# Replacements at the interface between a nanobody and a Mut7-C ubiquitin domain

## The starting design

The starting design was a 126-residue nanobody (VHH) modelled against a bacterial ubiquitin Mut7-C domain-containing protein.

Target sequence: MVKVKLHLHLARFGEMGNKEFTINYEENMTLESLLKKLRIPKEEVGMFVVNGRWQDKNYIILDKDSIEIFPVYLGG

Starting nanobody: QVQLQESGGGLVQAGGSLTLSCAVSGLTDSDSLAGWFRQAPGKEREFVAAIGIFSPPTYYTDSVKGRFTISRDNAKNTVFLQMNSLKPEDTAVYYCAAGEKVYSYRYGGPKINEYWGQGTQVTVSS

Structure prediction before any mutation:
């Protein structure tokens, strides 16, 4: 199982509208492919944090990872 | 060589304020971020706030938004975290961190090089 937290307005893409949820582990799934699975437009994502570390979109997700996704900043 | 030097931690009563500082040197990429992560006893390290080194944006985790403000002083290459309305739940070791976004030909795309400070303790008493 992989933990996912969607920050700010990205929460609208969460399972049942929840900002925090889990998904099944899939071999060779990247953060970019996770966005596609969640129907999150890549243009809305500003950064990823995985297990308390910054990561890029090409990071390959491991089982039991904790992933946080932040939107591009849209305000002052 | 990227170097991070943090300061400003301490003991404060709930409702109080602290300012953390992090001197950041050696970053060369305009897409670099600097910011703060924290780790409370018995918990995993979590993201707190980040700011672009050479240009905005800013990012905050939900639990600190409206209470914490991240800023930078370009002349001193220093990032600040102003922490207001502190709560006991904010007690943690705060780590300054930098994320340098670089293109890697071997990796075939963008990659994050990360750098970490040694941490500074913030303790909020009830």

Numbering is sequential along each chain, not by an antibody scheme. All structures and effects described here were computed, and none was confirmed by experiment.

Binder residues Leu33, Phe37, Phe47 and Ala97 surrounded target Trp54, while binder Phe47 and Tyr59 covered target Met47 and Phe70. CDR3 ran along target Arg53 to Asn58, and binder Asp62 formed a salt bridge with target Lys19. Each mutant was made from, and compared with, the parent sequence, meaning the best design up to that point.

## The CDR3 rim and the surface facing Trp54

The first replacement was Tyr107 to Gln, in CDR3. The tyrosine had hydrogen-bonded to target Asp56 and the backbone of Asn58, and also lay against Asn58. The change was neutral for predicted binding, and Tyr107 stayed. Gln107 kept no lasting contact, although binder Ile112 reached target Trp54. The tyrosine's hydrogen bonds probably contributed little, as is common where water competes for polar groups.

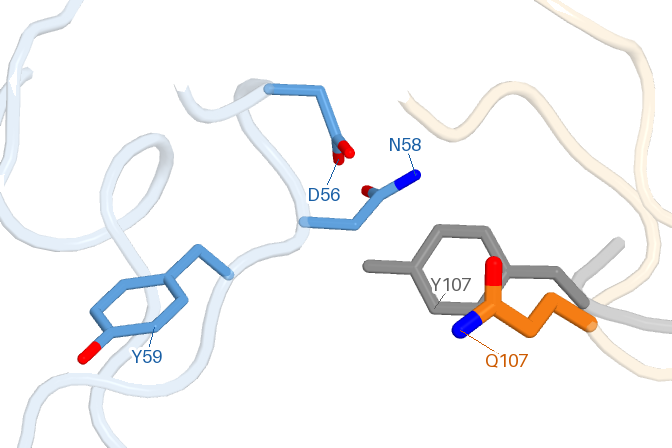
Tyr107 to Gln near target Asp56, Asn58 and Tyr59, with the old side chain gray, the new one orange and target residues blue. Dashes in these pictures mark polar contacts in a single prediction; the text follows the consensus of the predictions, so the two can differ.

Leu33 to Val, Tyr59 to Arg and Lys111 to His were introduced together. Leu33 had rested on target Trp54, Tyr59 on target Gly46, Met47 and Phe70, and Lys111 had grazed target Asp56. Predicted binding trailed the parent's by a wide margin. No reliable binding orientation emerged. Two nonpolar contacts may have suffered, but the replacements could not be judged separately.

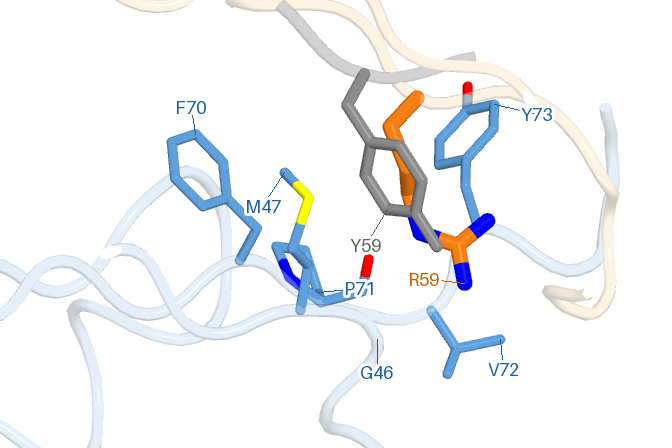
Tyr59 to Arg near target Gly46, Met47 and Phe70 to Tyr73.

Another mutant paired Gly35 to Arg with Ala97 to Gly. Ala97 had packed against target Trp54, which Gly35 only brushed. With both introduced, the modelled interaction weakened greatly. The complex could not be placed with confidence, perhaps because a long, charged side chain crowded the indole ring while a supporting methyl group was removed.

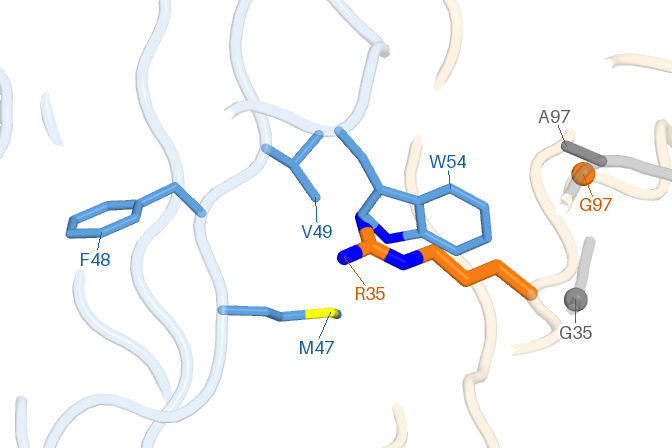
Gly35 to Arg and Ala97 to Gly, overlaid on the parent's pose near target Met47, Val49 and Trp54.

Gly35 to Tyr was then made alone, at the same marginal contact with target Trp54. This mutant was a worse predicted binder than the parent sequence. Its orientation was also uncertain, suggesting that the absence of a side chain at position 35 left room for the tryptophan.

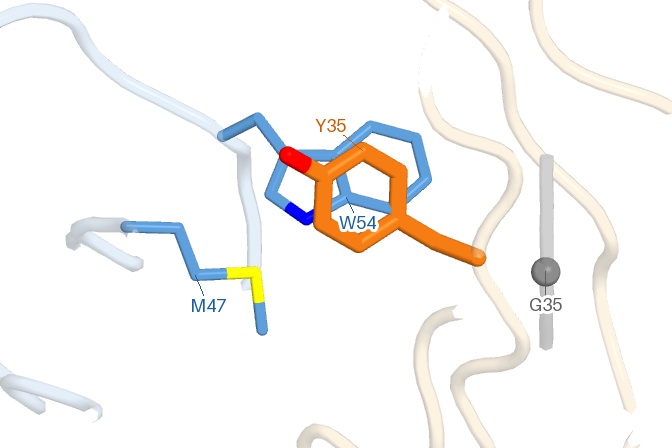
Gly35 to Tyr, overlaid on the parent's pose near target Met47 and Trp54.

## The Arg53 edge and the Met47 patch

Glu114 to Asn altered a CDR3 residue that had leaned on target Arg53 and formed a salt bridge with it. The predicted result was an improvement in binding, and this mutant became the parent sequence. Asn114 packed against target Arg53 and Trp54 and hydrogen-bonded to the Trp54 backbone, while binder Ile112 also reached Trp54. A short amide anchored to the main chain was apparently worth more than the charge pair.

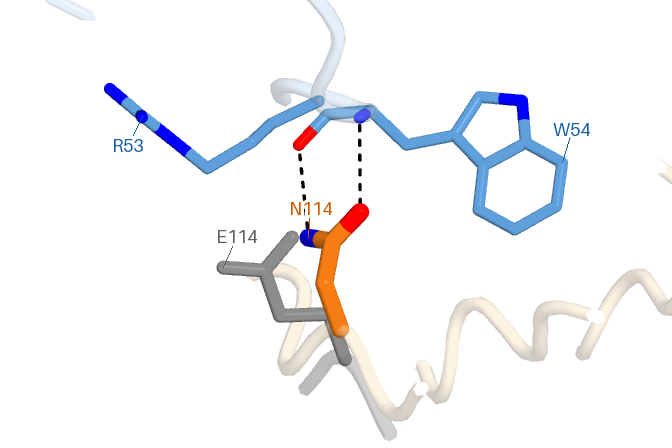
Glu114 to Asn beside target Arg53 and Trp54.

Gly35 to Val was combined with Thr58 to Phe and Tyr59 to Asn. Gly35 had skimmed target Trp54, and Thr58 target Tyr73 and Gly76. Tyr59 had covered target Gly46 and Met47, with a hydrogen bond to the Gly46 backbone. The combination was a heavy loser for predicted binding. It gave no dependable pose, and either filling position 35 or removing the Tyr59 ring could have contributed.

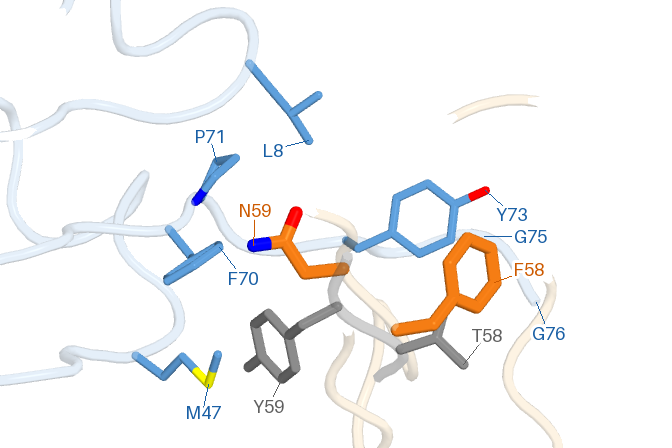
Tyr59 to Asn and Thr58 to Phe, overlaid on the parent's pose near target Met47, Phe70 and Tyr73.

Asn114 to Ile changed the residue lying against target Arg53 and Trp54 and bonded to the latter's backbone. Computed binding fell far below that of the parent sequence. No convincing arrangement was found. Isoleucine's branched side chain cannot hydrogen-bond, which suggested that this site needed the amide more than added hydrophobic surface.

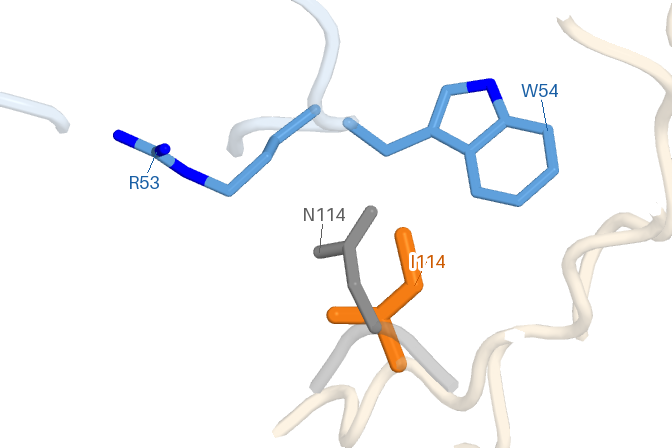
Asn114 to Ile, overlaid on the parent's pose beside target Arg53 and Trp54.

Ala50 to His enlarged a CDR2 residue that had only just reached target Trp54. Once it was introduced, the predicted interaction weakened sharply. His50 packed against target Met47 and Trp54, and binder Tyr59 reached target Tyr73. However, binder Phe47 lost target Trp54, and binder Lys65 lost a contact with target Leu8. The imidazole seemed to disrupt existing packing to make its own.

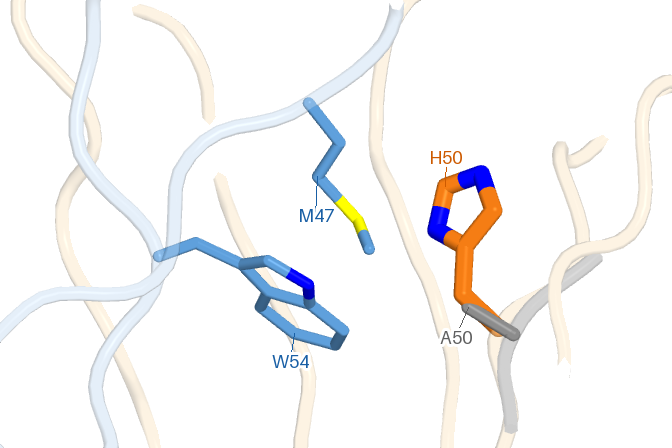
Ala50 to His near target Met47 and Trp54.

Ala50 to Ile came with Tyr59 to Trp, enlarging both the residue at the fringe of target Trp54 and the ring on target Gly46 and Met47. The mutant was predicted to be a much worse binder than the parent sequence. Its pose was unresolved. Crowding at position 50 would agree with the histidine result, although Trp59 may also have mattered.

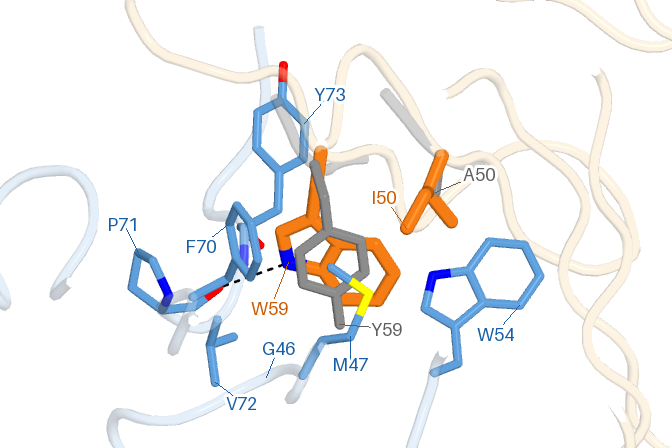
Tyr59 to Trp and Ala50 to Ile near target Met47, Trp54 and Phe70.

## CDR2 by the target's tail and CDR3 along Trp54 to Asp56

One mutant carried Thr58 to Ile, Ile112 to Val and Asn114 to Leu. Thr58 had grazed target Tyr73 and Gly76, Ile112 had lain along target Trp54, Gln55 and Asp56, and Asn114 had held target Arg53 and Trp54. The computed result was a large loss of binding. The orientation was again uncertain. Loss of the amide at position 114 was a plausible cause, given the effect of isoleucine there.

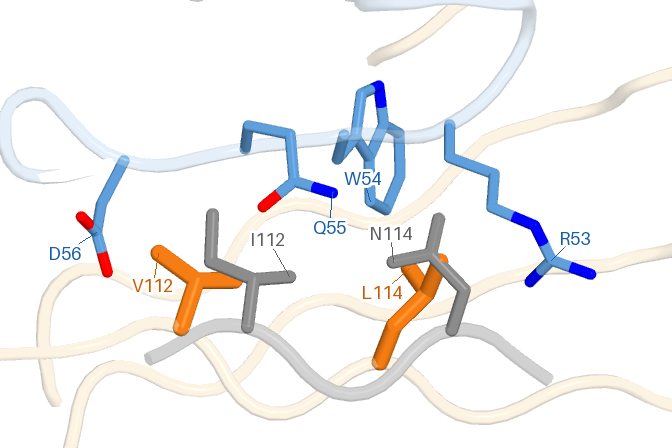
Ile112 to Val and Asn114 to Leu along target Arg53 to Asp56.

Ile112 to Leu moved the branch point of the side chain lying along target Trp54, Gln55 and Asp56. It was about neutral for predicted binding and was not retained. Leu112 kept those contacts and added a backbone hydrogen bond to target Asp56, so the site appeared to accept either isomer.

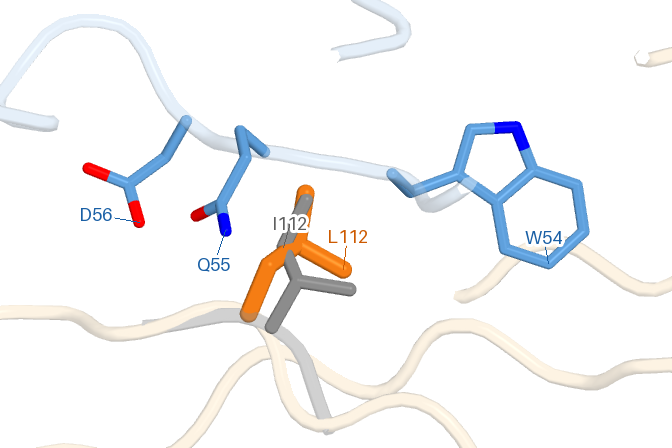
Ile112 to Leu along target Trp54, Gln55 and Asp56.

Thr58 to Ile was next combined with Pro110 to Tyr and Asn114 to Glu. Thr58 had been marginal to target Tyr73 and Gly76, and Pro110 to target Asp56 and Asn58, while Asn114 had bonded to the target Trp54 backbone. Predicted binding trailed that of the parent sequence. Ile58 and Tyr110 barely engaged the target, and Glu114 regained the Arg53 salt bridge but lost Trp54, probably an unfavorable exchange. Binder Tyr107 also lost its hydrogen bond to target Asn58.

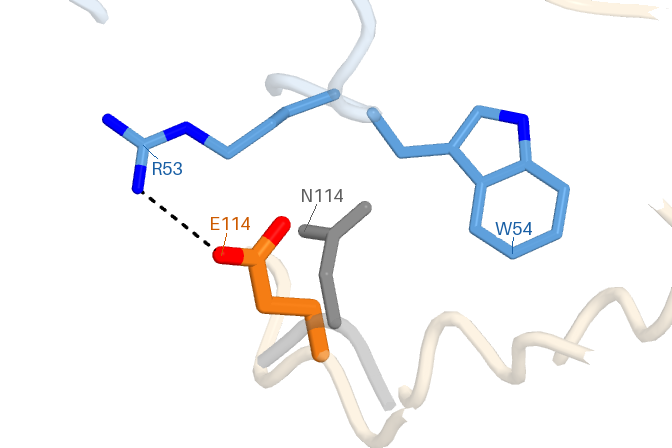
Asn114 to Glu beside target Arg53 and Trp54.

Thr58 to Ile and Ile112 to Leu were then paired, changing the light contact with target Tyr73 and Gly76 and the packing along target Trp54 to Asp56. With both in place, the modelled interaction strengthened, and this mutant became the parent sequence. Ile58 and binder Pro57 now packed against target Tyr73, and binder Leu33 reached target Met47. Leu112 lay on target Trp54 and Gln55, with a backbone hydrogen bond to Asp56. Since Leu112 alone had been neutral, the gain likely came from Ile58 or from the pairing.

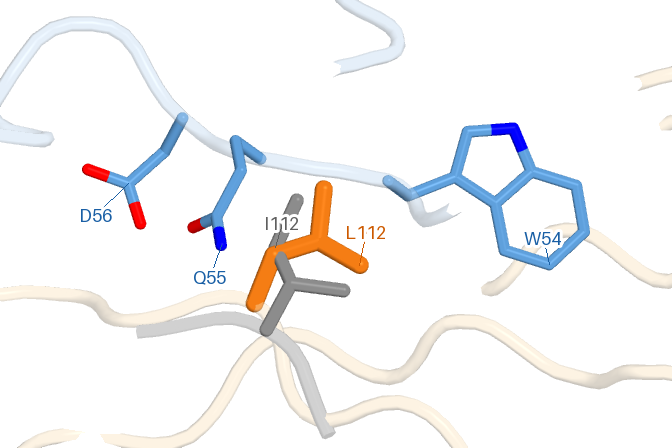
Ile112 to Leu near target Trp54, Gln55 and Asp56.

Leu33 to Arg, Pro57 to Tyr and Tyr59 to Arg formed another mutant. Leu33 had touched target Met47 and Trp54, and Pro57 target Tyr73. Tyr59 had covered target Met47 and Phe70 and bonded to the Pro71 backbone. The mutant was a poorer predicted binder than the parent sequence. Arg33 kept only Trp54, Tyr57 moved to Met47, and Arg59 traded Phe70 for Val72 and Tyr73. Binder Asp62 lost a salt bridge to target Lys5. Two new charges may have suited this largely nonpolar surface poorly.

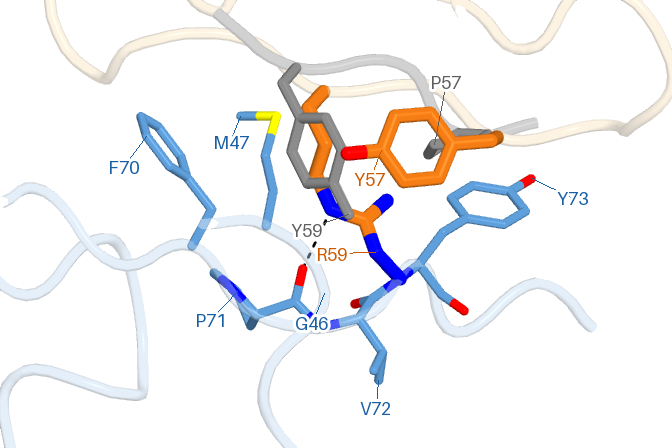
Tyr59 to Arg and Pro57 to Tyr near target Met47, Phe70 and Tyr73.

Pro57 to Tyr was also tried with Leu33 to Ser and Lys111 to Asn. The old residues had met target Tyr73, target Met47 and Trp54, and, faintly, target Asp56, respectively. The predicted result was a severe loss of binding. Ser33 scarcely reached Trp54, and Asn111 held no stable contact. Tyr57 lay on target Val72 and Leu74, and CDR2 gained backbone hydrogen bonds to target Tyr73 and Gly75, but binder Tyr59 left target Phe70. Gripping the tail apparently did not compensate for thinner central packing.

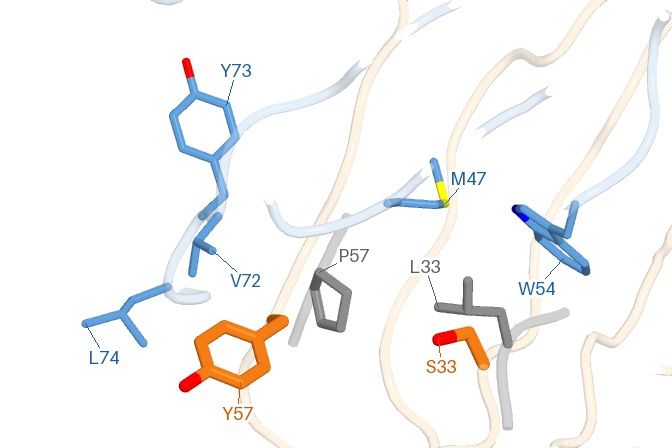
Pro57 to Tyr and Leu33 to Ser near target Met47, Trp54 and Val72 to Leu74.

Asn114 to Glu was then made alone, replacing the amide that contacted target Arg53 and Trp54. It was a marked loser for predicted binding. Glu114 kept only a salt bridge to Arg53, and binder Ile58 lost target Tyr73. This supported the inference that position 114 served best by engaging Trp54 and its backbone.

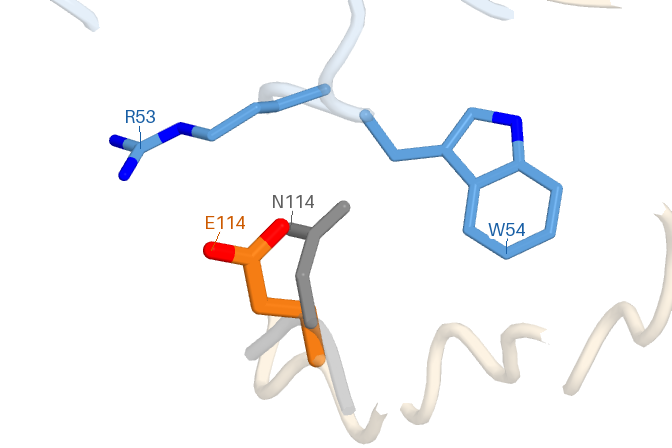
Asn114 to Glu near target Arg53 and Trp54.

Ala34 to Phe, Ile58 to Tyr and Tyr59 to Ile were introduced together. Ala34 had brushed target Trp54, Ile58 had rested on target Tyr73, and Tyr59 had contacted target Met47, Phe70 and Pro71. Computed binding lagged far behind the parent's. Phe34 and Tyr58 made only glancing contacts, and Ile59 covered target Gly46, Met47 and Phe70 without the hydrogen bond to Pro71. Binder Lys101 gained a salt bridge to target Asp56, but binder Pro57 left target Tyr73 and Asp62 lost target Lys5. A looser CDR2 fit may have contributed.

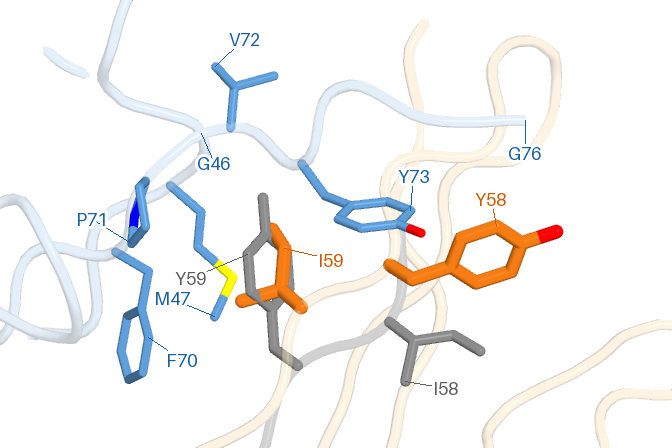
Tyr59 to Ile and Ile58 to Tyr near target Met47, Phe70 and Tyr73.

Pro57 to Ala was combined with Gly99 to His and Pro110 to Arg. Pro57 had packed against target Tyr73, while Gly99 and Pro110 had skimmed target Trp54 and Asp56, respectively. Once these were introduced, the predicted interaction strengthened, and all three were kept. Ala57 retained Tyr73, His99 packed against Trp54, and Arg110 made no persistent contact. Binder Ile58 left target Tyr73, and Leu112 exchanged its hydrogen bond to target Asp56 for packing. The added ring beside Trp54 was a plausible source of the gain, but no mutant isolated it.

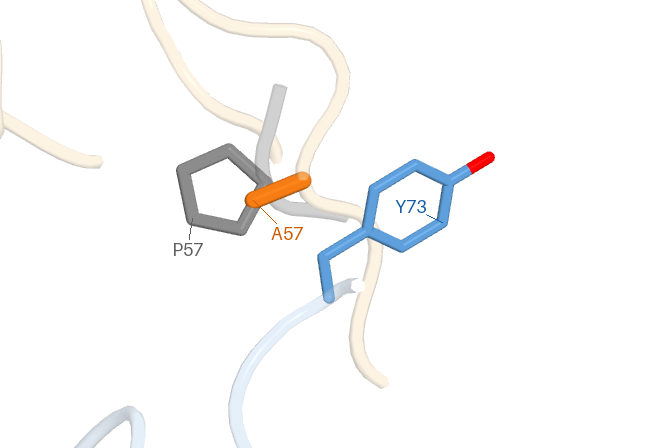
Pro57 to Ala beside target Tyr73.

## What the target wants from a binder

That mutant was the best design overall, with a confidently modelled interface and far better predicted binding than the start. It carried Ala57, Ile58, His99, Arg110, Leu112 and Asn114.

Final nanobody: QVQLQESGGGLVQAGGSLTLSCAVSGLTDSDSLAGWFRQAPGKEREFVAAIGIFSPAIYYTDSVKGRFTISRDNAKNTVFLQMNSLKPEDTAVYYCAAHEKVYSYRYGGRKLNNYWGQGTQVTVSS

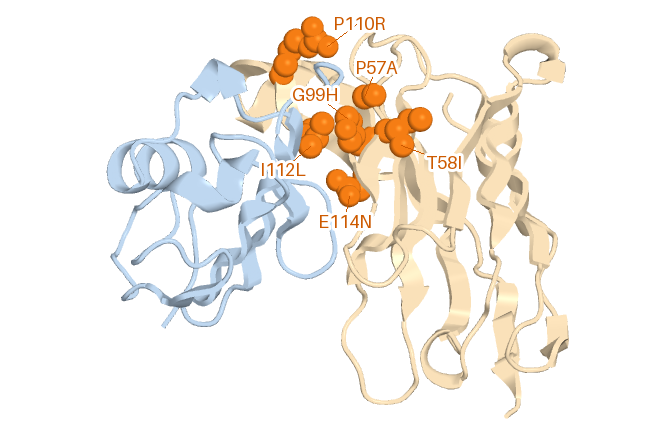
The final complex, with the target pale blue, the binder pale orange and side chains that differ from the start shown as orange spheres.

The predictions favored enclosing target Trp54 with binder Leu33, Phe37, Ala97, His99 and leucine or isoleucine at 112, while keeping Gly35 and Ala50 small. The clearest preference was for Asn114, whose hydrogen bond to the target Trp54 backbone appeared more valuable than a salt bridge to Arg53.

Target Met47 and Phe70 were best covered by the aromatic binder residues Phe47 and Tyr59, and target Tyr73 by compact nonpolar residues at 56 to 58. Binder Asp62 supplied a counter-charge to target Lys5 and Lys19, whereas the Tyr107 hydrogen bonds seemed dispensable.

The predictions disfavored bulk at binder positions 35 and 50, and acidic or aliphatic side chains at 114. Every mutant that replaced Leu33 or Tyr59 also fared worse, although those positions were only ever changed alongside others.